# Designing a minibinder against a BclA C-terminal domain protein

The binder covered a surface made mostly of β-strands, with loops at its edge, where exposed aromatic and aliphatic side chains lay among polar and acidic ones. The target was a BclA C-terminal domain-containing protein from Priestia, possibly one domain of it, and the binder was a helical miniprotein of 64 residues. Every structure and outcome here was computed, and no binding was measured.

Target sequence: MTHPSNRNNNEKCCQKEAECIVNDYGTPVVGETVGALVGVAANTITRLPLTTVIFKTPGIKIPQDGGITVQEDGEYFISFNGSFTLPAVPATTPTITFSVFTPNFSGTALTALTTATTGIATLAELVCLQAGDTVYVTVRSSTILASATGILVVAKVED

Starting binder: DISTMSIEELEEFAKKNFKNPELYKTYKKKLSRLAKHLAGYSPKLLKKVLSEFLKVIIEEAKKQ

Folding the sequences together gives this model.
Amino acid sequence: MTHPSNRNNNEKCCQKEAECIVNDYGTPVVGETVGALVGVAANTITRLPLTTVIFKTPGIKIPQDGGITVQEDGEYFISFNGSFTLPAVPATTPTITFSVFTPNFSGTALTALTTATTGIATLAELVCLQAGDTVYVTVRSSTILASATGILVVAKVED
Amino acid sequence: DISTMSIEELEEFAKKNFKNPELYKTYKKKLSRLAKHLAGYSPKLLKKVLSEFLKVIIEEAKKQ
Repeated sequence: MTHPSNRNNNEKCCQKEAECIVNDYGTPVVGETVGALVGVAANTITRLPLTTVIFKTPGIKIPQDGGITVQEDGEYFISFNGSFTLPAVPATTPTITFSVFTPNFSGTALTALTTATTGIATLAELVCLQAGDTVYVTVRSSTILASATGILVVAKVED
Repeated sequence: DISTMSIEELEEFAKKNFKNPELYKTYKKKLSRLAKHLAGYSPKLLKKVLSEFLKVIIEEAKKQ
């Protein structure tokens, strides 16, 4: 027969385990920014101006050049979703590259044409970041782009 | 084709294809933390990010 206790660590540990699971999630560290370019010069690496904040929590700063700067060490989920338009149907298949950078990570978004003149780019990664690290995005295209847009999400998933 | 799967379908696919159950459990904890962090801010963002995270989990399962 389990004895109920005035200082019952076993009962508090069960309830505390549920509370510890809640506390293990910590304070949210999440940011979402968007940005767009009108006119992208061919064969030029251009930083996407991810400066418009959809939402952010404490622990997120938005650098002037665009992107998301984290203020806590941890493991973060990074999600980039971009789109682009061509000014005309190209004579040859263009190469359009969106690249996501951190100090210790770089990745190329997977691109696909959705029509003859429009396309998307996606990347999702788990990346370790240190306080002060910035996640930012560049675009490079073999042909002029009429537009390039993107949404960047950075969310802490582990300390 | 995982690009058309629902969150529930992606979750079942990941669970079925992960060989290391302890590693899968770790990714599930990260998914749960992400879901709780995003709950209440943007339901559309939550759904999108959870789907993207599950696809990352599935790619990690292929490396097993």

At the start, the binder's helix 2 ran past target Y25, V157 and an acidic patch formed by E75, E158 and D159. Helix 3 lay across target F77, S79, N81 and L126, and the connecting loop reached target F55. Each candidate was made from the running best and compared with it.

## Y27F/L34V/K48R

Y27F/L34V/K48R was computed to be unfavorable. Binder Y27 had rested on target L126, L34 on target F77 and V157, and K48 on target N81. The shorter valine may have underfilled a hydrophobic contact, but the candidate could not be placed reliably, so its new contacts were unknown.

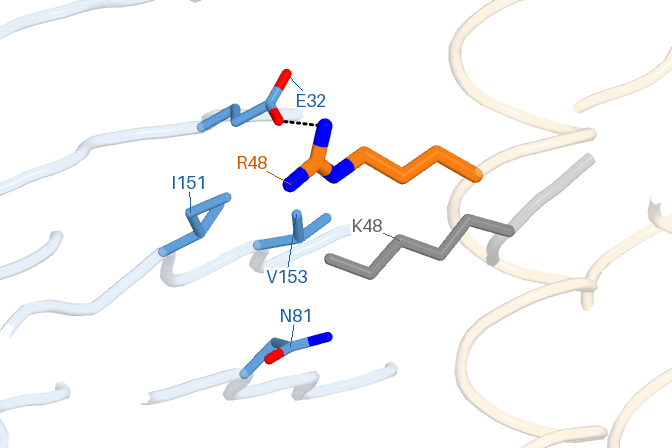
K48R near target E32, N81 and V153, with the old side chain in gray, the new one in orange and target residues in blue. These views use one predicted model apiece and draw its polar contacts as dashes; the discussion ignores those that don't recur across predictions.

## L34I/F53L

The pair L34I/F53L gave a predicted loss. Both original side chains had touched target F77, with binder F53 also reaching target L126. The pose became uncertain although both replacements were hydrophobic, suggesting that shape mattered here.

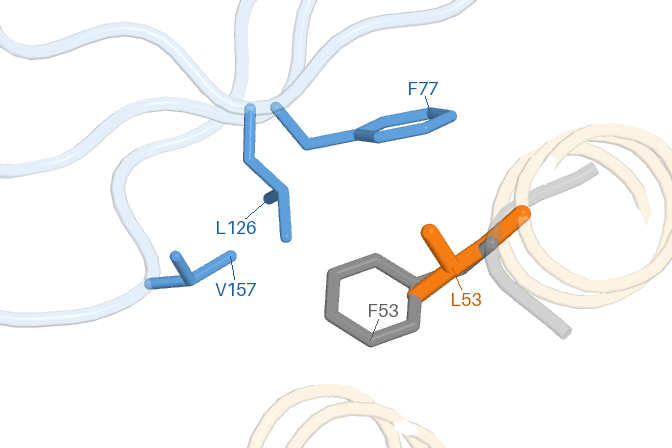
F53L beside target F77, L126 and V157.

## K36V/L45W/E52T

K36V/L45W/E52T was predicted to be deleterious. Binder K36 had met target Y25, L45 had met target E32, F55 and V153, and E52 had hydrogen-bonded to target S79 and N81. Threonine may have been too short for those bonds, or tryptophan too bulky, but no dependable pose emerged.

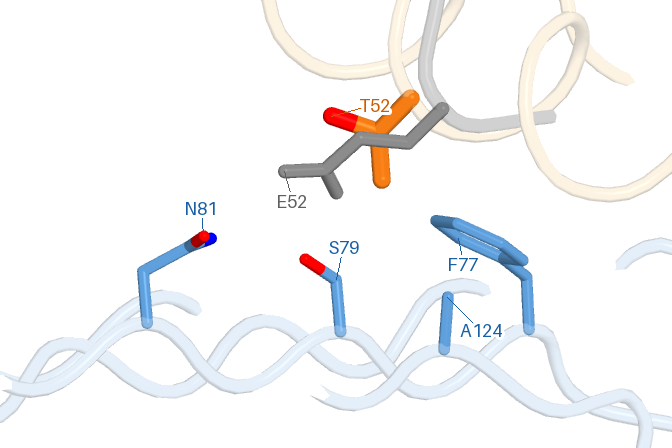
E52T with target F77, S79 and N81.

## Y27P/Y41F/F53L

Predicted affinity was much lower for Y27P/Y41F/F53L, and its placement was unresolved. Binder Y27 and F53 had shared target L126, while Y41 had lain against target F55 and T57. Proline lacks a backbone amide hydrogen and could have disrupted helix 2.

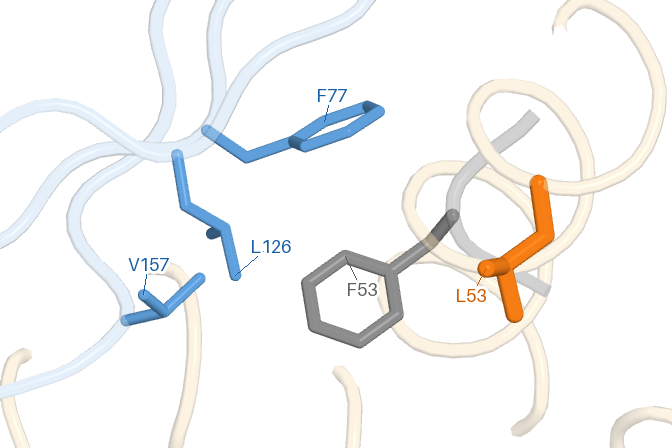
F53L, overlaid on the earlier pose, with target F77, L126 and V157.

## K30H/H37E

K30H/H37E brought a predicted loss. Binder K30 had formed salt bridges with target E75 and E158, and H37 had hydrogen-bonded to the backbone of target Y25. The new pose was uncertain, but a shorter, largely neutral histidine would be a poor substitute for lysine beside those acids.

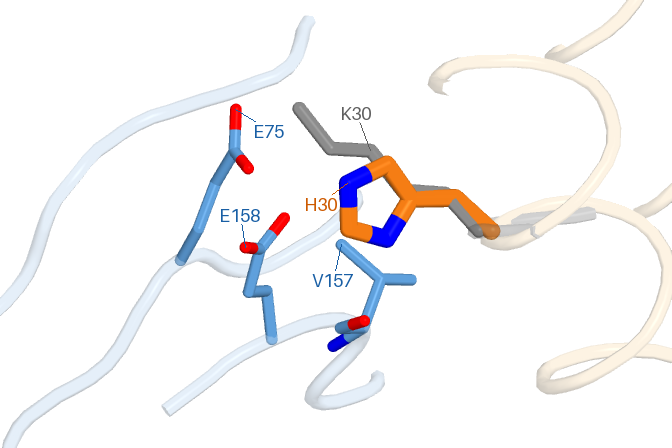
K30H, overlaid on the earlier pose, near target E75, V157 and E158.

## K30R/K48E/V49I

The combination K30R/K48E/V49I was computed to be unfavorable. Arginine kept the charge facing the target's acidic patch, glutamate reversed the one beside target N81, and isoleucine added bulk next to target F77. Without a reliable pose, the cause remained open.

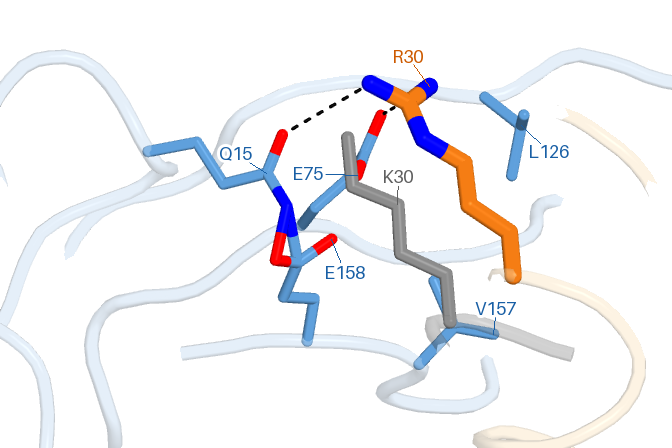
K30R among target E75, V157 and E158.

## E52N/F53Y

With E52N/F53Y, predicted affinity was lower. Asparagine shortened the side chain that had reached target S79 and N81, while tyrosine added a hydroxyl to a ring lying on nonpolar target F77 and L126. Either could have been costly, and the binder's position was left in doubt.

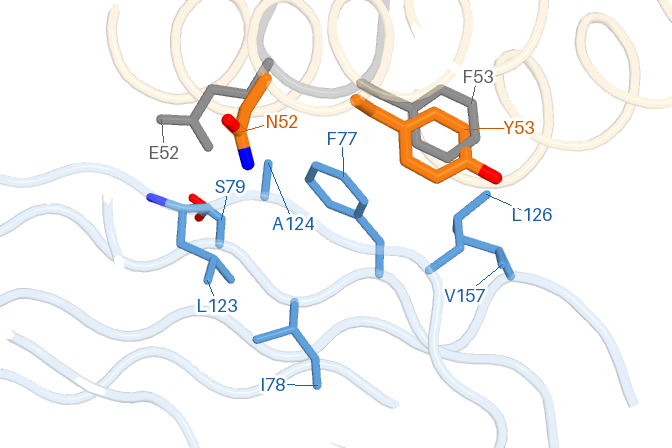
E52N and F53Y, overlaid on the earlier pose, with target F77, S79 and L126.

## K36T/H37F/E52Q

K36T/H37F/E52Q produced a large predicted gain and became the running best. Binder Q52 kept the glutamate's hydrogen bonds to target S79 and N81 and its contact with target F77, and also reached target A124. Glutamine has the same length without the charge, which plausibly suited this uncharged patch.

Binder F37 lay against target Y25 and P28 without the histidine's backbone hydrogen bond, and T36 only grazed target Y25. Elsewhere, binder S42 gained a hydrogen bond to target E32 and a contact with target F55, while binder L38 left target V30 and L45 left target F55. No single substitution could be credited.

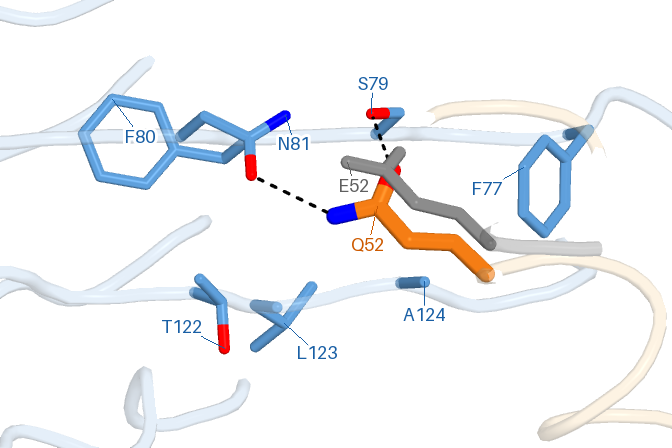
E52Q with target F77, S79, N81 and A124.

## L45E/V49R

L45E/V49R was predicted to be strongly deleterious. Binder L45 had touched target E32, and V49 had sat on target F77. No trustworthy pose was found, but placing an acid beside an acid and a bulky cation in a nonpolar contact would both be expected to hurt.

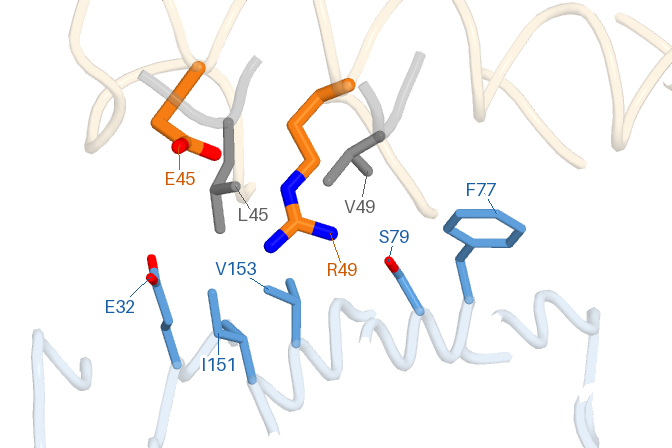
V49R and L45E, overlaid on the earlier pose, near target E32, F77 and V153.

## T26R/F37A

Predicted affinity was higher with T26R/F37A, which was carried forward. Binder position 26 had no stable target contact before or after. Alanine 37 gave up the ring's contacts with target Y25 and P28 and touched target V30 instead, while binder R33 lost its hold on target Y25. A small side chain may have let helix 2 settle more comfortably, though the contacts did not clearly explain the gain.

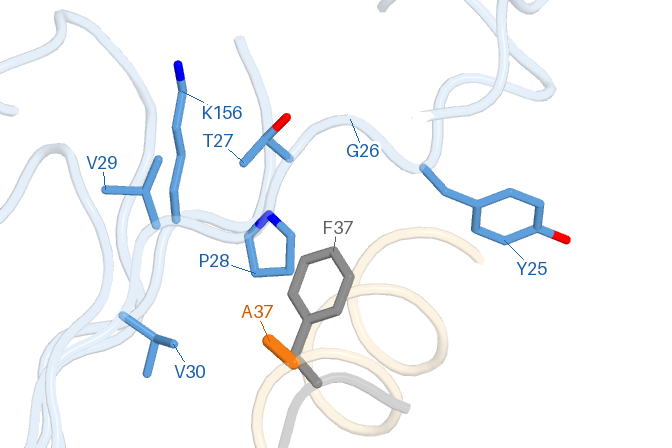
F37A with target Y25, P28 and V30.

## R26M/K29E/F53L

A large predicted loss followed R26M/K29E/F53L, along with an uncertain pose. Of these binder positions, only 53 had held steady contacts, with target F77 and L126. Losing its ring again was a plausible cause, but the candidate also became more negative near an acidic surface.

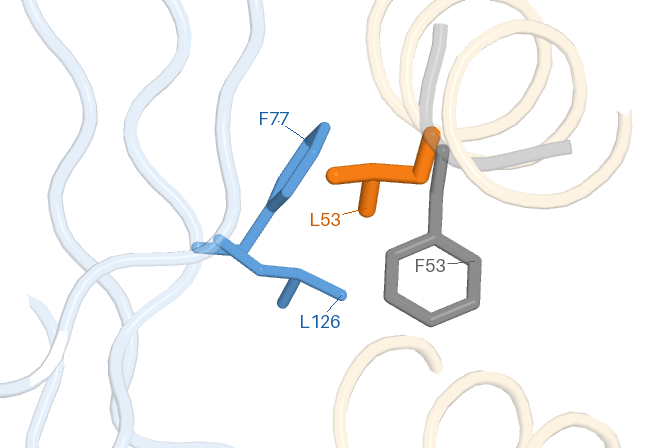
F53L, overlaid on the earlier pose, beside target F77 and L126.

## R26N/S42Y

R26N/S42Y was computed to be unfavorable. Binder position 26 stayed clear of the target. Serine 42 had hydrogen-bonded to target E32 and touched target F55, whereas tyrosine kept neither interaction, perhaps being too large for that spot. Binder L34 also lost target V157 and L45 lost target E32, although R33 regained target Y25.

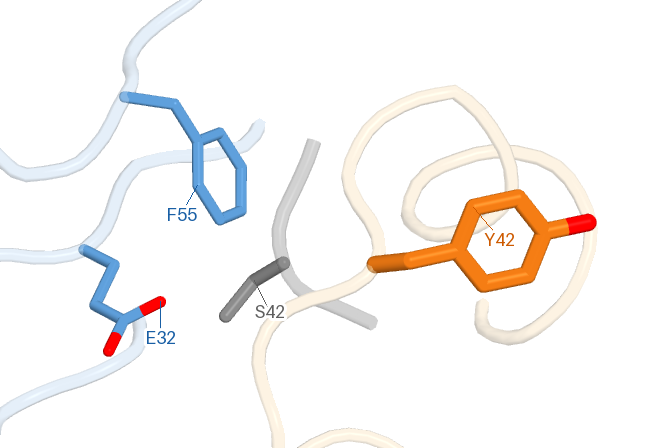
S42Y near target E32 and F55.

## R26K/Y27W/L45A

For R26K/Y27W/L45A, predicted affinity was far lower. Lysine preserved the charge at a noncontacting position, tryptophan enlarged the ring that had met target L126, and alanine removed most of the side chain touching target E32 and V153. The latter two seemed likelier causes, but the candidate's placement was unreliable.

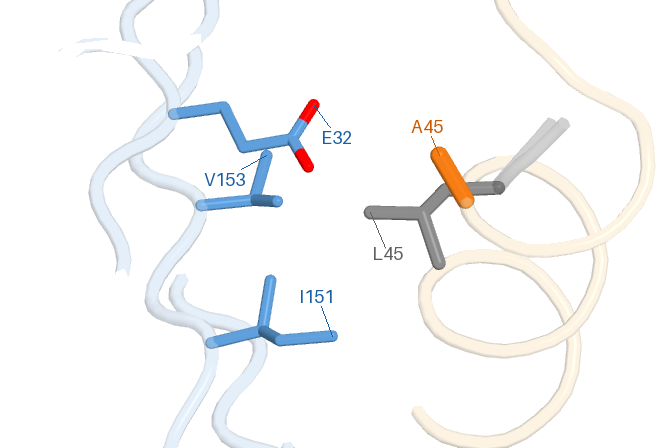
L45A, overlaid on the earlier pose, with target E32, I151 and V153.

## Y27W/K29M

Y27W/K29M led to a large predicted loss. Binder W27 still lay on target L126, and M29 brushed target Y25, where lysine had made no steady contact. These contacts did not account for the result; the larger ring or the lost positive charge might have contributed.

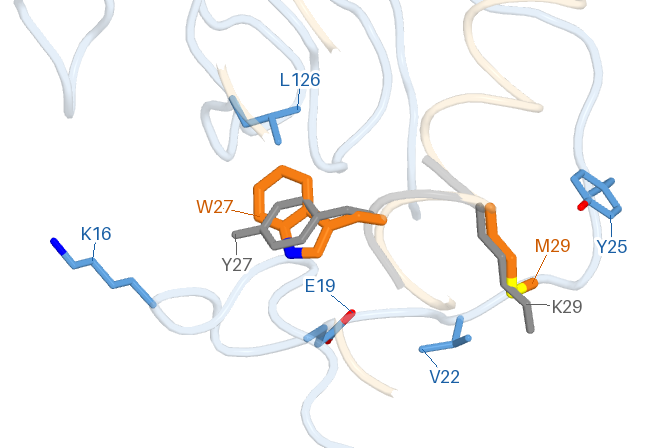
K29M and Y27W with target Y25 and L126.

## N20D/E22R/K48M

N20D/E22R/K48M was predicted to be beneficial and became the running best. Binder positions 20 and 22 made no lasting target contact in either form. M48 lay against target N81 as lysine had, and binder V56 gained a contact with target F77. Methionine may have offered similar reach without a charge to desolvate, though the other substitutions could have acted through the binder's own fold.

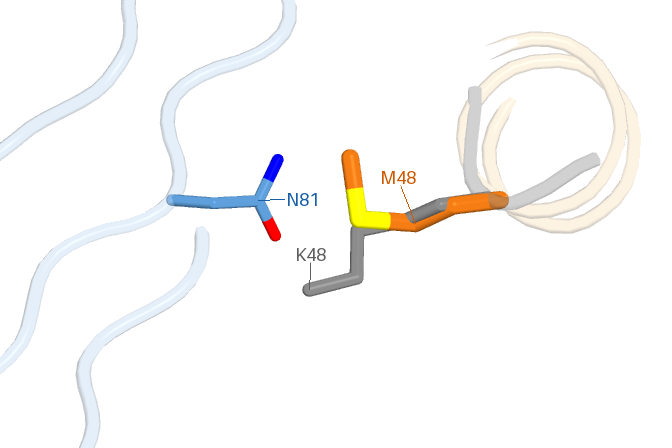
K48M beside target N81.

## K30H/Y41R/V56T

K30H/Y41R/V56T was computed to be highly unfavorable. Binder H30 hydrogen-bonded to target E158, but the lysine's salt bridges to target E75 and E158 were gone. R41 kept target F55 and lost target T57, while the more polar T56 kept target F77 and lost target A124 and L126. Both charge pairing and hydrophobic packing appeared to suffer, despite a new contact between binder V49 and target V153.

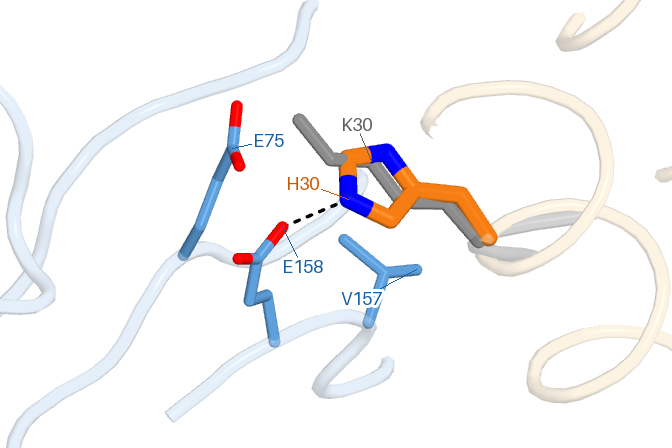
K30H near target E75, V157 and E158, with the old binder overlaid on the new pose.

## Y41F/L46Q/E60R

Y41F/L46Q/E60R gave a predicted gain and was carried forward. Binder Y41 had touched target F55 and T57, whereas F41 nestled among target V30, E32, F55 and V153, perhaps because it had no hydroxyl to bury. Binder E60 had made no steady contact, but R60 formed a salt bridge with target E125 and leaned on target L126. Position 46 stayed off the interface. Y41F had also appeared in an unfavorable candidate, so its value depended on the accompanying substitutions or was masked there.

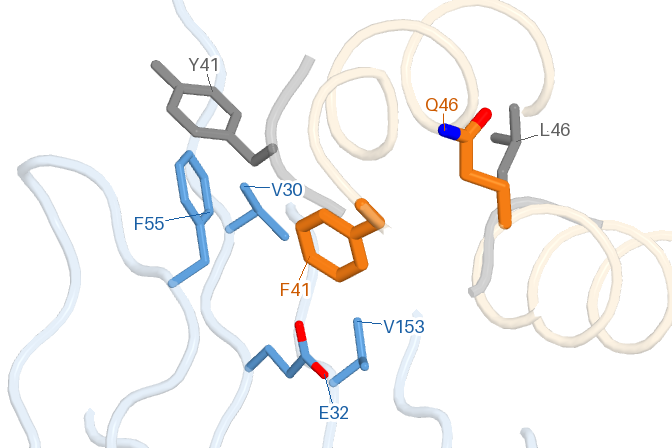
Y41F and L46Q with target V30, E32, F55 and V153, the old binder overlaid on the new pose.

## L23V/K44E

L23V/K44E was predicted to be roughly neutral, and the running best stood. Neither binder position engaged the target steadily before or after, which fitted the lack of change.

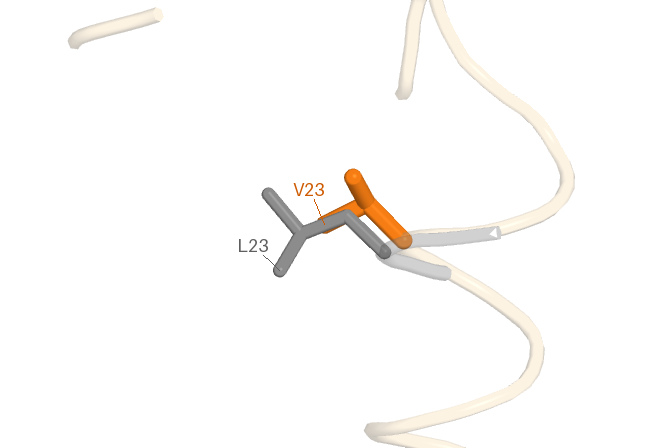
L23V, with no target residue close enough to be drawn.

## R33F/Q52L/V56F

Predicted affinity was much lower with R33F/Q52L/V56F. Binder F33 spread along target K156 to D159 but lacked the arginine's salt bridge to target D159. L52 touched target F77 and V153 but could not hydrogen-bond to target S79 and N81. The bulkier F56 added target E125 to the valine's contacts. The pose shifted, and binder L34 came off target F77, so the added hydrophobic surface apparently did not repay the lost polar interactions and fit.

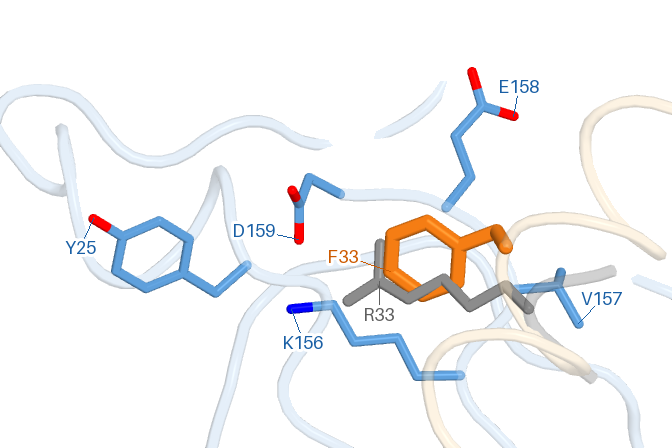
R33F with target Y25, K156, V157, E158 and D159.

## The final design

The overall best was the Y41F/L46Q/E60R candidate, which also carried N20D, E22R, T26R, K36T, H37A, K48M and E52Q. Its interface was modelled confidently, and it represented a large predicted gain over the start.

Final binder: DISTMSIEELEEFAKKNFKDPRLYKRYKKKLSRLATALAGFSPKLQKMVLSQFLKVIIERAKKQ

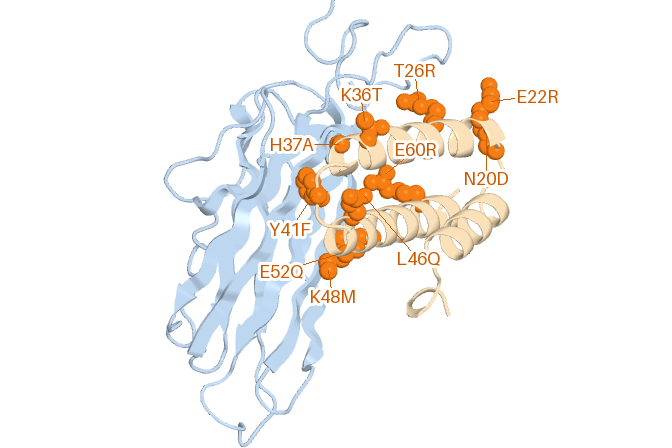
The final complex, with the target in pale blue, the binder in pale orange and side chains that differ from the start as orange spheres.

## What this target wants

The predictions favored a closely fitted hydrophobic center, with binder L34, V49, F53 and V56 around target F77, and Y27 on target L126. Beside it, they favored a long, neutral hydrogen-bonding side chain at binder position 52, with glutamine serving target S79 and N81, and methionine at position 48.

At the acidic rim, the favored binder residues were long and positive: K30 for target E75 and E158, R33 for target D159, and R60 for target E125. Around target V30, E32 and F55, the preferred arrangement was a small A37, a nonpolar ring at 41, a small polar S42 and leucine at 45.

The predictions argued against shrinking F53, enlarging Y27, putting charges at binder positions 45 and 49, or trading salt bridges and hydrogen bonds for hydrophobic bulk. Because every candidate combined substitutions, these preferences remained inferences about individual positions.